Q: A lone lysine sits on a helix beside a loop rich in aspartates, at a site on arsenate reductase from a Saprospiraceae bacterium. A nanobody is modelled against that surface.

The target sequence is: MSELTENPDQLNIYYLPGSETSKQLMALLEESRVPVHTIDLSKDRITPTQVEELLNGLAMQPEELVSKDSPEFKELFPDVDLDTADWLTMIVKHPEIIRRPIAKRGKKVKVIEVPTEILKFIELETY

The starting nanobody is: EVQLVESGGGVVQPGGSLRLSCVASRILVRIHVMAWYRQTPGNQRDWLATILTSGRTNYADSVKGRFTVSRDNAKNTVYLQMNSLRPEDTALYYCRDLIDLYWGQGTLVTVSS

The two are predicted to dock like this:
Amino acid sequence: MSELTENPDQLNIYYLPGSETSKQLMALLEESRVPVHTIDLSKDRITPTQVEELLNGLAMQPEELVSKDSPEFKELFPDVDLDTADWLTMIVKHPEIIRRPIAKRGKKVKVIEVPTEILKFIELETY
Amino acid sequence: EVQLVESGGGVVQPGGSLRLSCVASRILVRIHVMAWYRQTPGNQRDWLATILTSGRTNYADSVKGRFTVSRDNAKNTVYLQMNSLRPEDTALYYCRDLIDLYWGQGTLVTVSS
Repeated sequence: MSELTENPDQLNIYYLPGSETSKQLMALLEESRVPVHTIDLSKDRITPTQVEELLNGLAMQPEELVSKDSPEFKELFPDVDLDTADWLTMIVKHPEIIRRPIAKRGKKVKVIEVPTEILKFIELETY
Repeated sequence: EVQLVESGGGVVQPGGSLRLSCVASRILVRIHVMAWYRQTPGNQRDWLATILTSGRTNYADSVKGRFTVSRDNAKNTVYLQMNSLRPEDTALYYCRDLIDLYWGQGTLVTVSS
């Protein structure tokens, strides 16, 4: 059995509790019929493989996945220039610093900037 | 738990030099991103220098050319060599592990004219 879901229809949501975007996103998802698996970035561990899948689906380098404007990043990490391997280590150790929420379904990955974007992301599903 | 113990602080004349040490336990400095910060009363801690896992280093503009961060993996120790010290370098100096987010206790540097 792989460490990752093998259900290509499974909607996975990486989110940080307490943000307004996440609250609104989760409310919209409760109204949908799509089964949702949530990953809470404040308490759930994420694997290097999960991070790699997000990066590949978003076509991002590790540094680009970091939300440098967020309080979690600004207050804890100074304005430093890290190597790719160090960014990967930091993301795995502190997943709360990444851009969020993130929706993933199979290989399709999107950072949700406005909560209603989730509706377009899941539009291939019947209600 | 991670422990970081700074030492080497003291009183020095302007233009002088000091070398600070940060001995780590429960982590290996070789595979962690280590940094130096300093703090004056009433202010936030200011980032000064970082040594990456690769051994590459980065510096704040205020200390570039005067301060050098290095490490000795066999002693599990990170150093901050401070040259051409100025009165404005007077501060409490901290070592930090940026991976596990631990701070040392700090070592005081006073540059007295």

How does it sit?

A: All structures and binding effects here come from computation, not measurement. Numbering runs sequentially along each chain, with no antibody scheme. The binder's CDR2 lies along the target loop around Asp81 and Asp83 and reaches helical Asp86. CDR3 covers the target's Leu76, Phe77, Thr89, Met90, His94 and that lysine, Lys93. Each mutant is compared with the template, the best design so far.

Q: What does Ser54Ala do in CDR2?

A: It is predicted to improve binding and becomes the template. Serine hydrogen-bonds to the target's Asp83, which alanine only grazes, and framework Trp47 loses contact with target Val80. These contacts do not explain the gain.

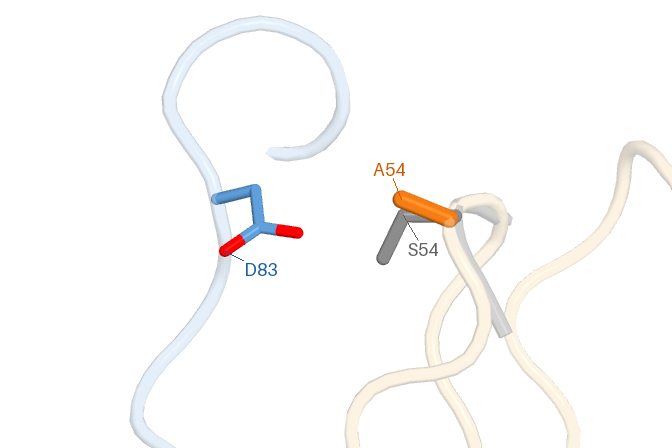
Ser54Ala beside Asp83, with the old side chain gray, the new one orange and target residues blue. The close-ups each come from a single predicted structure, whose polar contacts are dashed; some don't hold up in repeat predictions, and the text doesn't count them.

Q: And Asn58Glu, also in CDR2?

A: Predicted affinity is far lower, so Asn58 stays. Its amide hydrogen-bonds to the backbone of target Asp81. The mutant cannot be placed reliably, but a carboxylate would plausibly be repelled by this acidic loop, and it cannot donate a hydrogen bond.

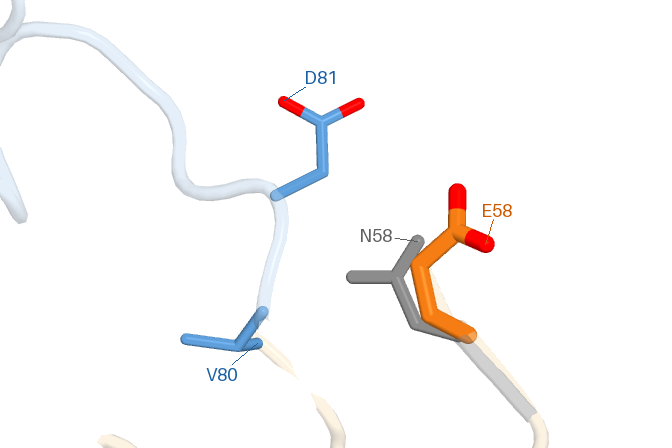
Asn58Glu laid onto the earlier design's pose, near target Val80 and Asp81.

Q: How does Leu52Thr/Asn58Gln fare?

A: This mutant is a better predicted binder, and both changes join the template. In CDR2, Leu52 packs against the target's Leu82 and Asp83; threonine keeps the Leu82 contact and hydrogen-bonds to Asp83. Gln58 bonds to the target backbone at Asp79 as well as Asp81 and rests against Val80, while CDR1's Val33 gains contact with Leu82. Neutral hydrogen-bond donors seem to suit this loop, though neither change can be credited alone.

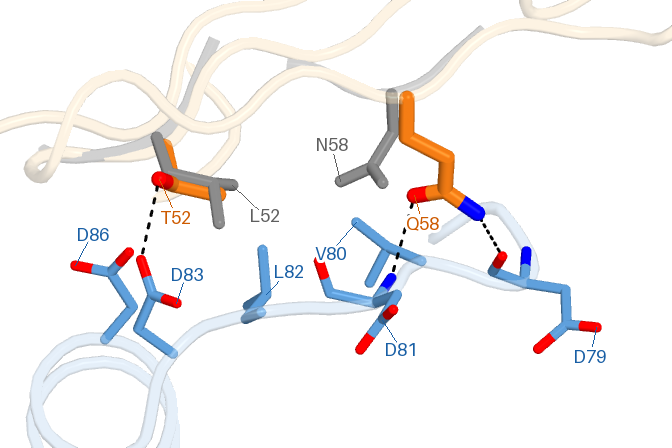
Leu52Thr/Asn58Gln along the target stretch from Asp79 to Asp86.

Q: What about Leu101Trp in CDR3?

A: It is disfavored by the calculation, and leucine remains. Leu101 nestles against the target's Leu76, Phe77 and His94. Tryptophan trades Phe77 for Met90 and Ile97. Elsewhere, binder Trp47 and Leu98 gain contacts, but Thr50 leaves target Val80 and Gln58 loses its bond to Asp79. The bulky ring may shift the whole fit.

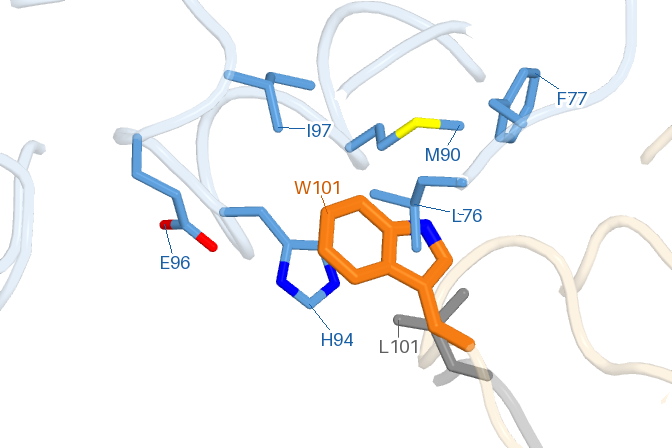
Leu101Trp among target Leu76, Phe77, Met90, His94 and Ile97.

Q: Does Ile99Leu, in the same loop, matter?

A: Predicted affinity is essentially unchanged, so Ile99 stays. Both side chains lie on the target's Thr89 and Met90, and leucine also touches Lys93. The backbone hydrogen bond to target His94 persists.

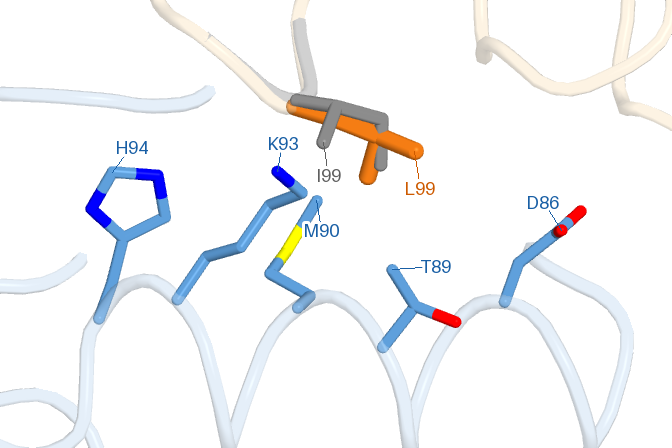
Ile99Leu near target Thr89, Met90, Lys93 and His94.

Q: And the smaller Ile99Val?

A: It is predicted to bind about as well and is not adopted. Valine keeps target Thr89 and the His94 bond but exchanges Met90 for Lys93, while binder Leu98 slips off target Pro78. The position appears tolerant of different aliphatic shapes.

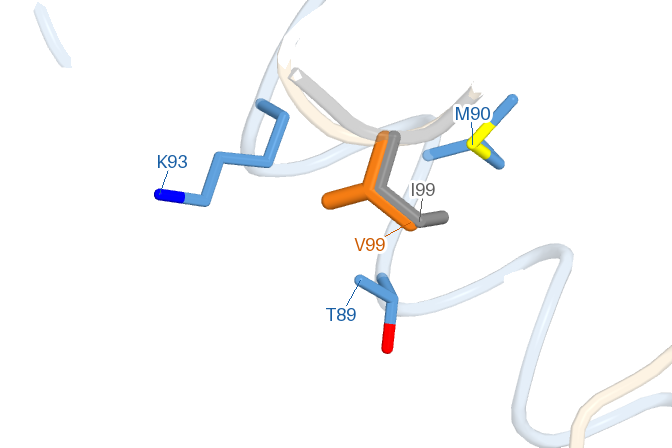
Ile99Val beside target Thr89, Met90 and Lys93.

Q: What happens with Thr57Ile in CDR2?

A: The calculation is indifferent, and the template stands. Although its neighbors reach the target, position 57 makes no lasting contact with either side chain.

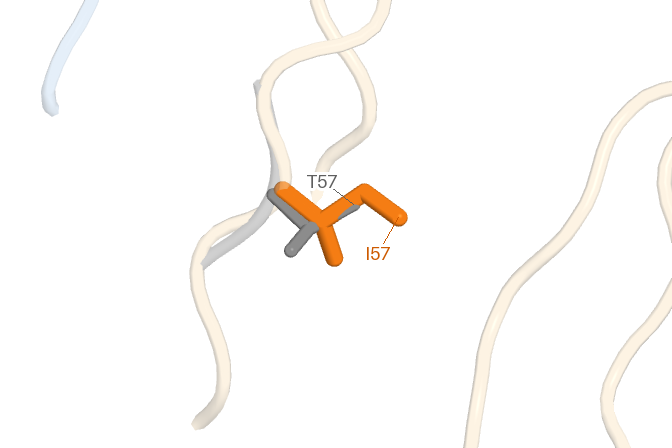
Thr57Ile, with no target residue close enough to draw.

Q: What about Ile31Asp in CDR1?

A: Predicted binding holds level, so Ile31 is kept. Neither residue engages the target, which probably explains why an added charge is tolerated here.

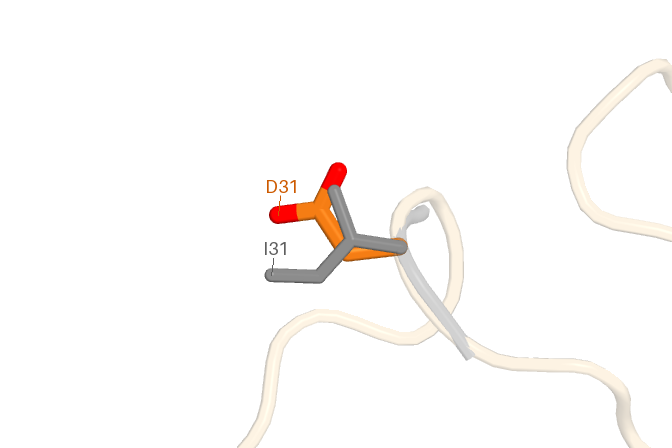
Ile31Asp, with no target residue near enough to show.

Q: And Leu28Asp?

A: It is neither favored nor disfavored and is left out. This CDR1 position also stays off the interface, whether hydrophobic or acidic.

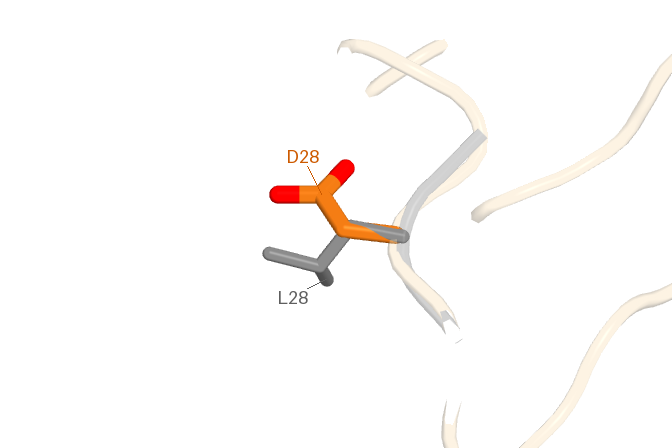
Leu28Asp, with no target residue within drawing range.

Q: What does His32Asn/Ile99Val give?

A: It is an equivalent predicted binder, and the template is retained. CDR1 position 32 has no stable target contact either way. Val99 again swaps target Met90 for Lys93, and binder Thr50 and Leu98 lose their contacts with Val80 and Pro78, at no evident cost.

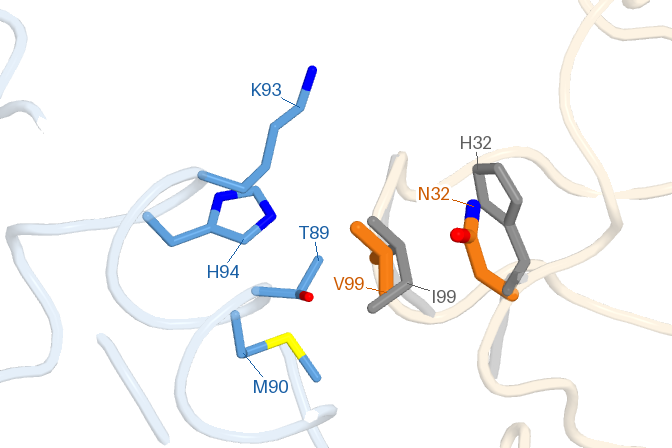
His32Asn/Ile99Val, with target Thr89, Met90, Lys93 and His94.

Q: What if serine returns, with Ala54Ser?

A: Predicted affinity is about the same, so Ala54 stays. The hydrogen bond to target Asp83 comes back without benefit. Alanine's earlier advantage does not recur, so it may depend on the surrounding residues, now that Thr52 also bonds to Asp83.

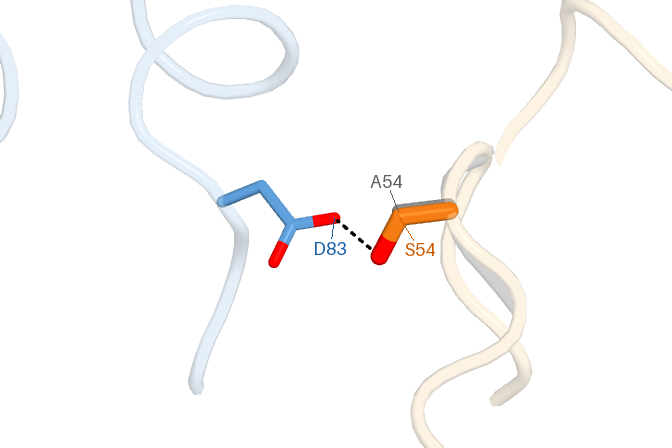
Ala54Ser next to target Asp83.

Q: How about His32Asn/Thr57Ile?

A: The pair makes little difference to predicted binding and is set aside. Neither position holds the target before or after. Binder Thr50 and Thr53 lose their packing against target Val80 and Asp86, apparently harmlessly.

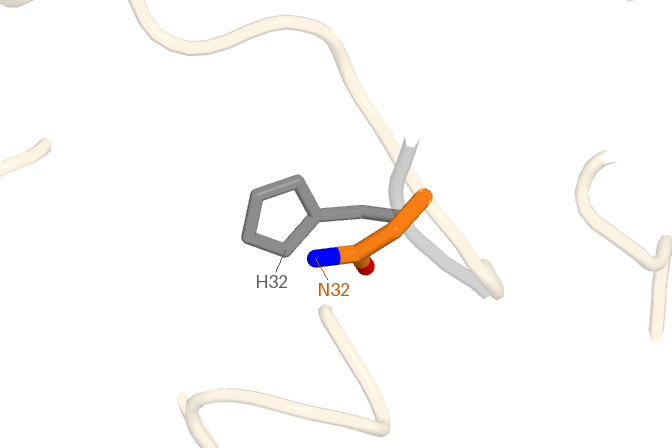
His32Asn, with no target residue close enough to appear.

Q: And Thr50Arg/Asp100Ser?

A: It is predicted to bind far worse, and both changes are dropped. CDR2's Thr50 packs against target Val80; arginine keeps that and bonds to the backbone of Asp79 and Asp81. However, binder Gln58 loses its own Asp79 bond, and Trp47 and Thr52 come away from target Pro78 and Leu82. In CDR3, Asp100 forms a salt bridge with target Lys93, whereas serine holds nothing. Crowding by arginine, the loss at position 100, or both could be responsible.

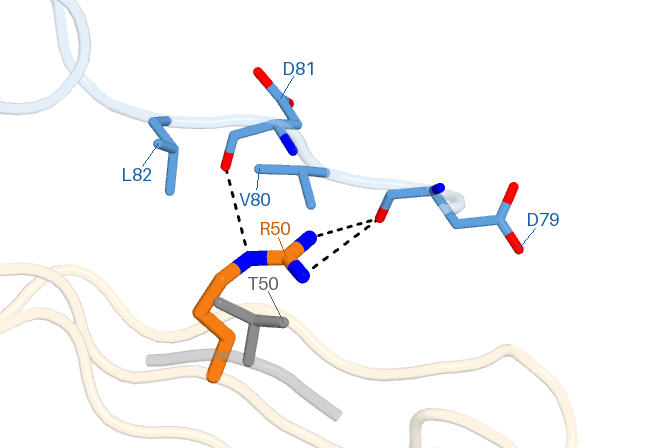
Thr50Arg against target Asp79, Val80, Asp81 and Leu82.

Q: What does Leu98Arg do in CDR3?

A: It is predicted to impair binding severely, so leucine stays. Leu98 packs against target Pro78, while arginine merely brushes Leu76, Phe77, Pro78 and Val80. Binder Trp47, Thr50 and Thr52 also lose packing contacts. A long, charged side chain probably fits poorly in this nonpolar patch, despite the aspartates nearby.

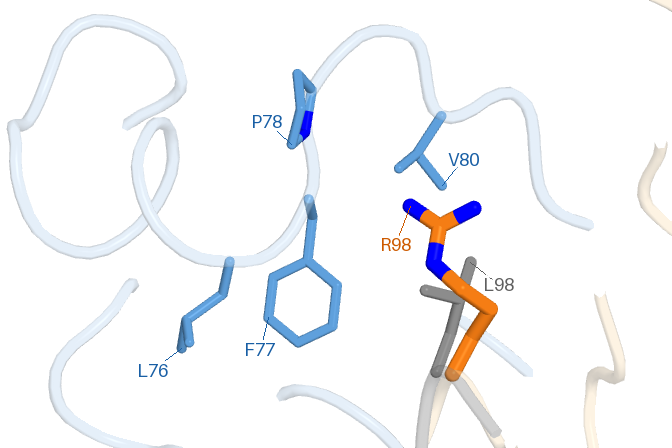
Leu98Arg facing target Leu76, Phe77, Pro78 and Val80.

Q: What about Ile31Asp/Ile99Val?

A: It is predicted to bind much like the template, which is kept. Asp31 remains clear of the target. Val99 retains target Thr89 and the His94 backbone bond but gives up Met90, and binder Leu98 again leaves Pro78.

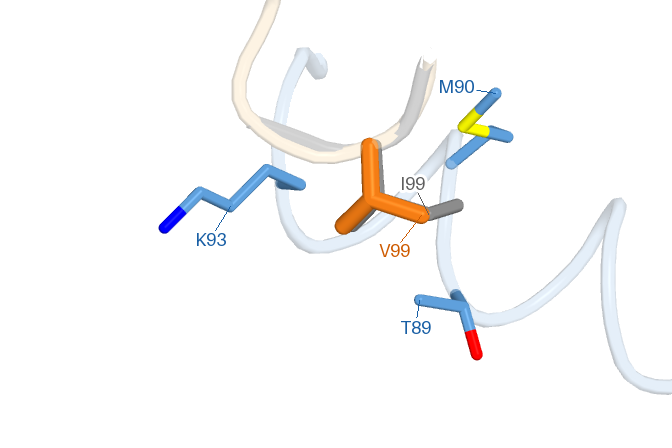
Ile99Val near target Thr89, Met90 and Lys93.

Q: And Ile31Leu?

A: Predicted affinity hardly moves, and the change is not carried forward. Like isoleucine and aspartate, leucine finds no steady partner on the target.

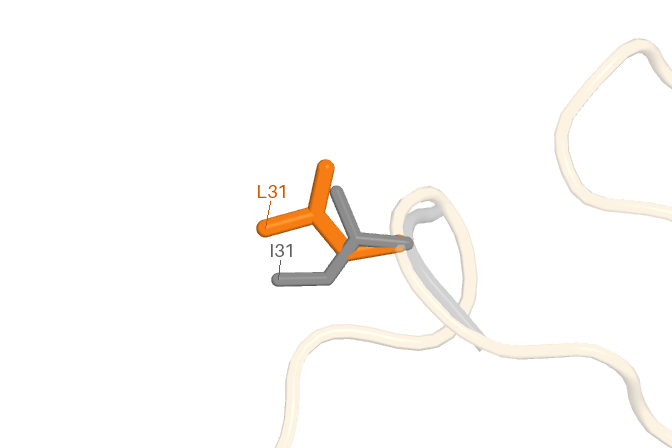
Ile31Leu, with no target residue near enough to draw.

Q: How does Arg96Ser/Leu98Arg compare?

A: It is a far poorer predicted binder, leaving the template as it is. CDR3's Arg96 hydrogen-bonds to the backbone of target Leu76, and serine makes no such contact. Arg98 takes over that bond in place of leucine's packing on Pro78. Binder Trp47 gains target Val80, while Gln58 loses Asp79. Since Leu98Arg alone is strongly disfavored, the cost of removing Arg96 remains unclear.

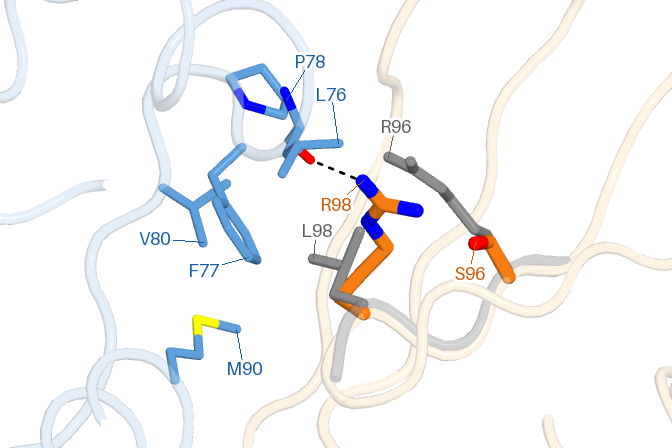
Arg96Ser/Leu98Arg near target Leu76, Phe77, Pro78, Val80 and Met90.

Q: What does Asp100Tyr do?

A: It is favored by the calculation and enters the template. The salt bridge to target Lys93 gives way to packing against both Lys93 and Thr89, and binder Leu98 gains contact with target Phe77. An exposed ion pair often contributes little because water competes for both charges, so a ring covering the lysine's hydrocarbon stem may be worth more.

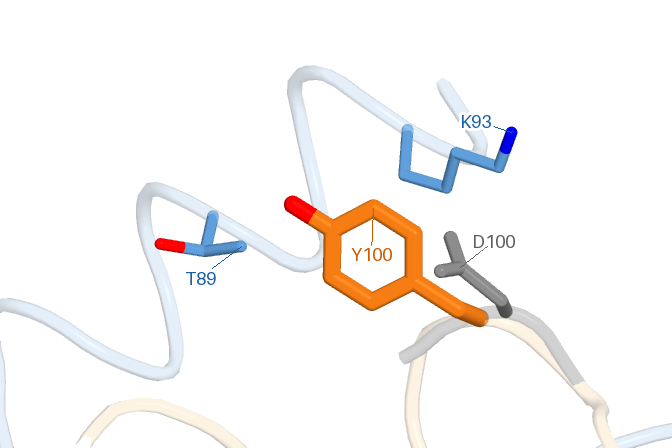
Asp100Tyr against target Thr89 and Lys93.

Q: Which design is best overall?

A: The one carrying Leu52Thr/Ser54Ala/Asn58Gln/Asp100Tyr. Its predicted affinity is far higher than that of the starting nanobody, and its interface is modelled with confidence.

Its sequence is: EVQLVESGGGVVQPGGSLRLSCVASRILVRIHVMAWYRQTPGNQRDWLATITTAGRTQYADSVKGRFTVSRDNAKNTVYLQMNSLRPEDTALYYCRDLIYLYWGQGTLVTVSS

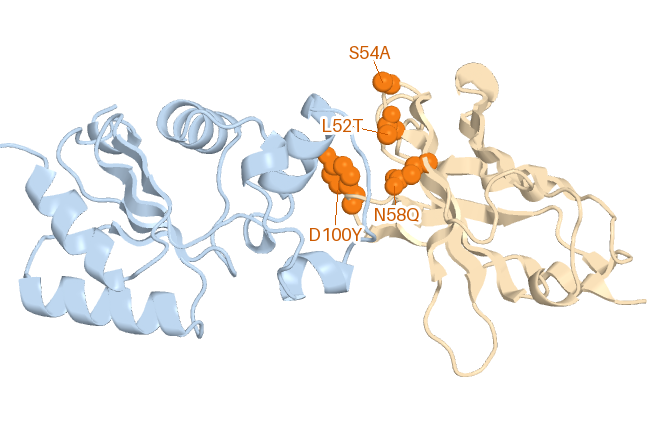
The final complex, with the target pale blue, the binder pale orange and side chains that differ from the start as orange spheres.

Q: So what does this target want from a binder?

A: Along the acidic loop, the predictions favor neutral hydrogen-bond donors in CDR2, with Thr52 meeting target Asp83 and Gln58 meeting the backbone of Asp79 and Asp81. Binder Thr53 bonds to target Asp86, and Arg56 forms salt bridges with Asp81 and Asp83, though neither is varied here. Position 54 needs no hydrogen bond.

In CDR3, they favor nonpolar packing: leucines at 98 and 101 against the target's Leu76, Phe77 and Pro78 patch, and tyrosine at 100 over Thr89 and Lys93. Isoleucine, leucine or valine serves at 99, each keeping the backbone bond to target His94. Binder positions 28, 31, 32 and 57 tolerate the changes tried but gain nothing.

The calculations argue against glutamate at 58, arginine at 98, tryptophan at 101, and arginine at 50 combined with serine at 100.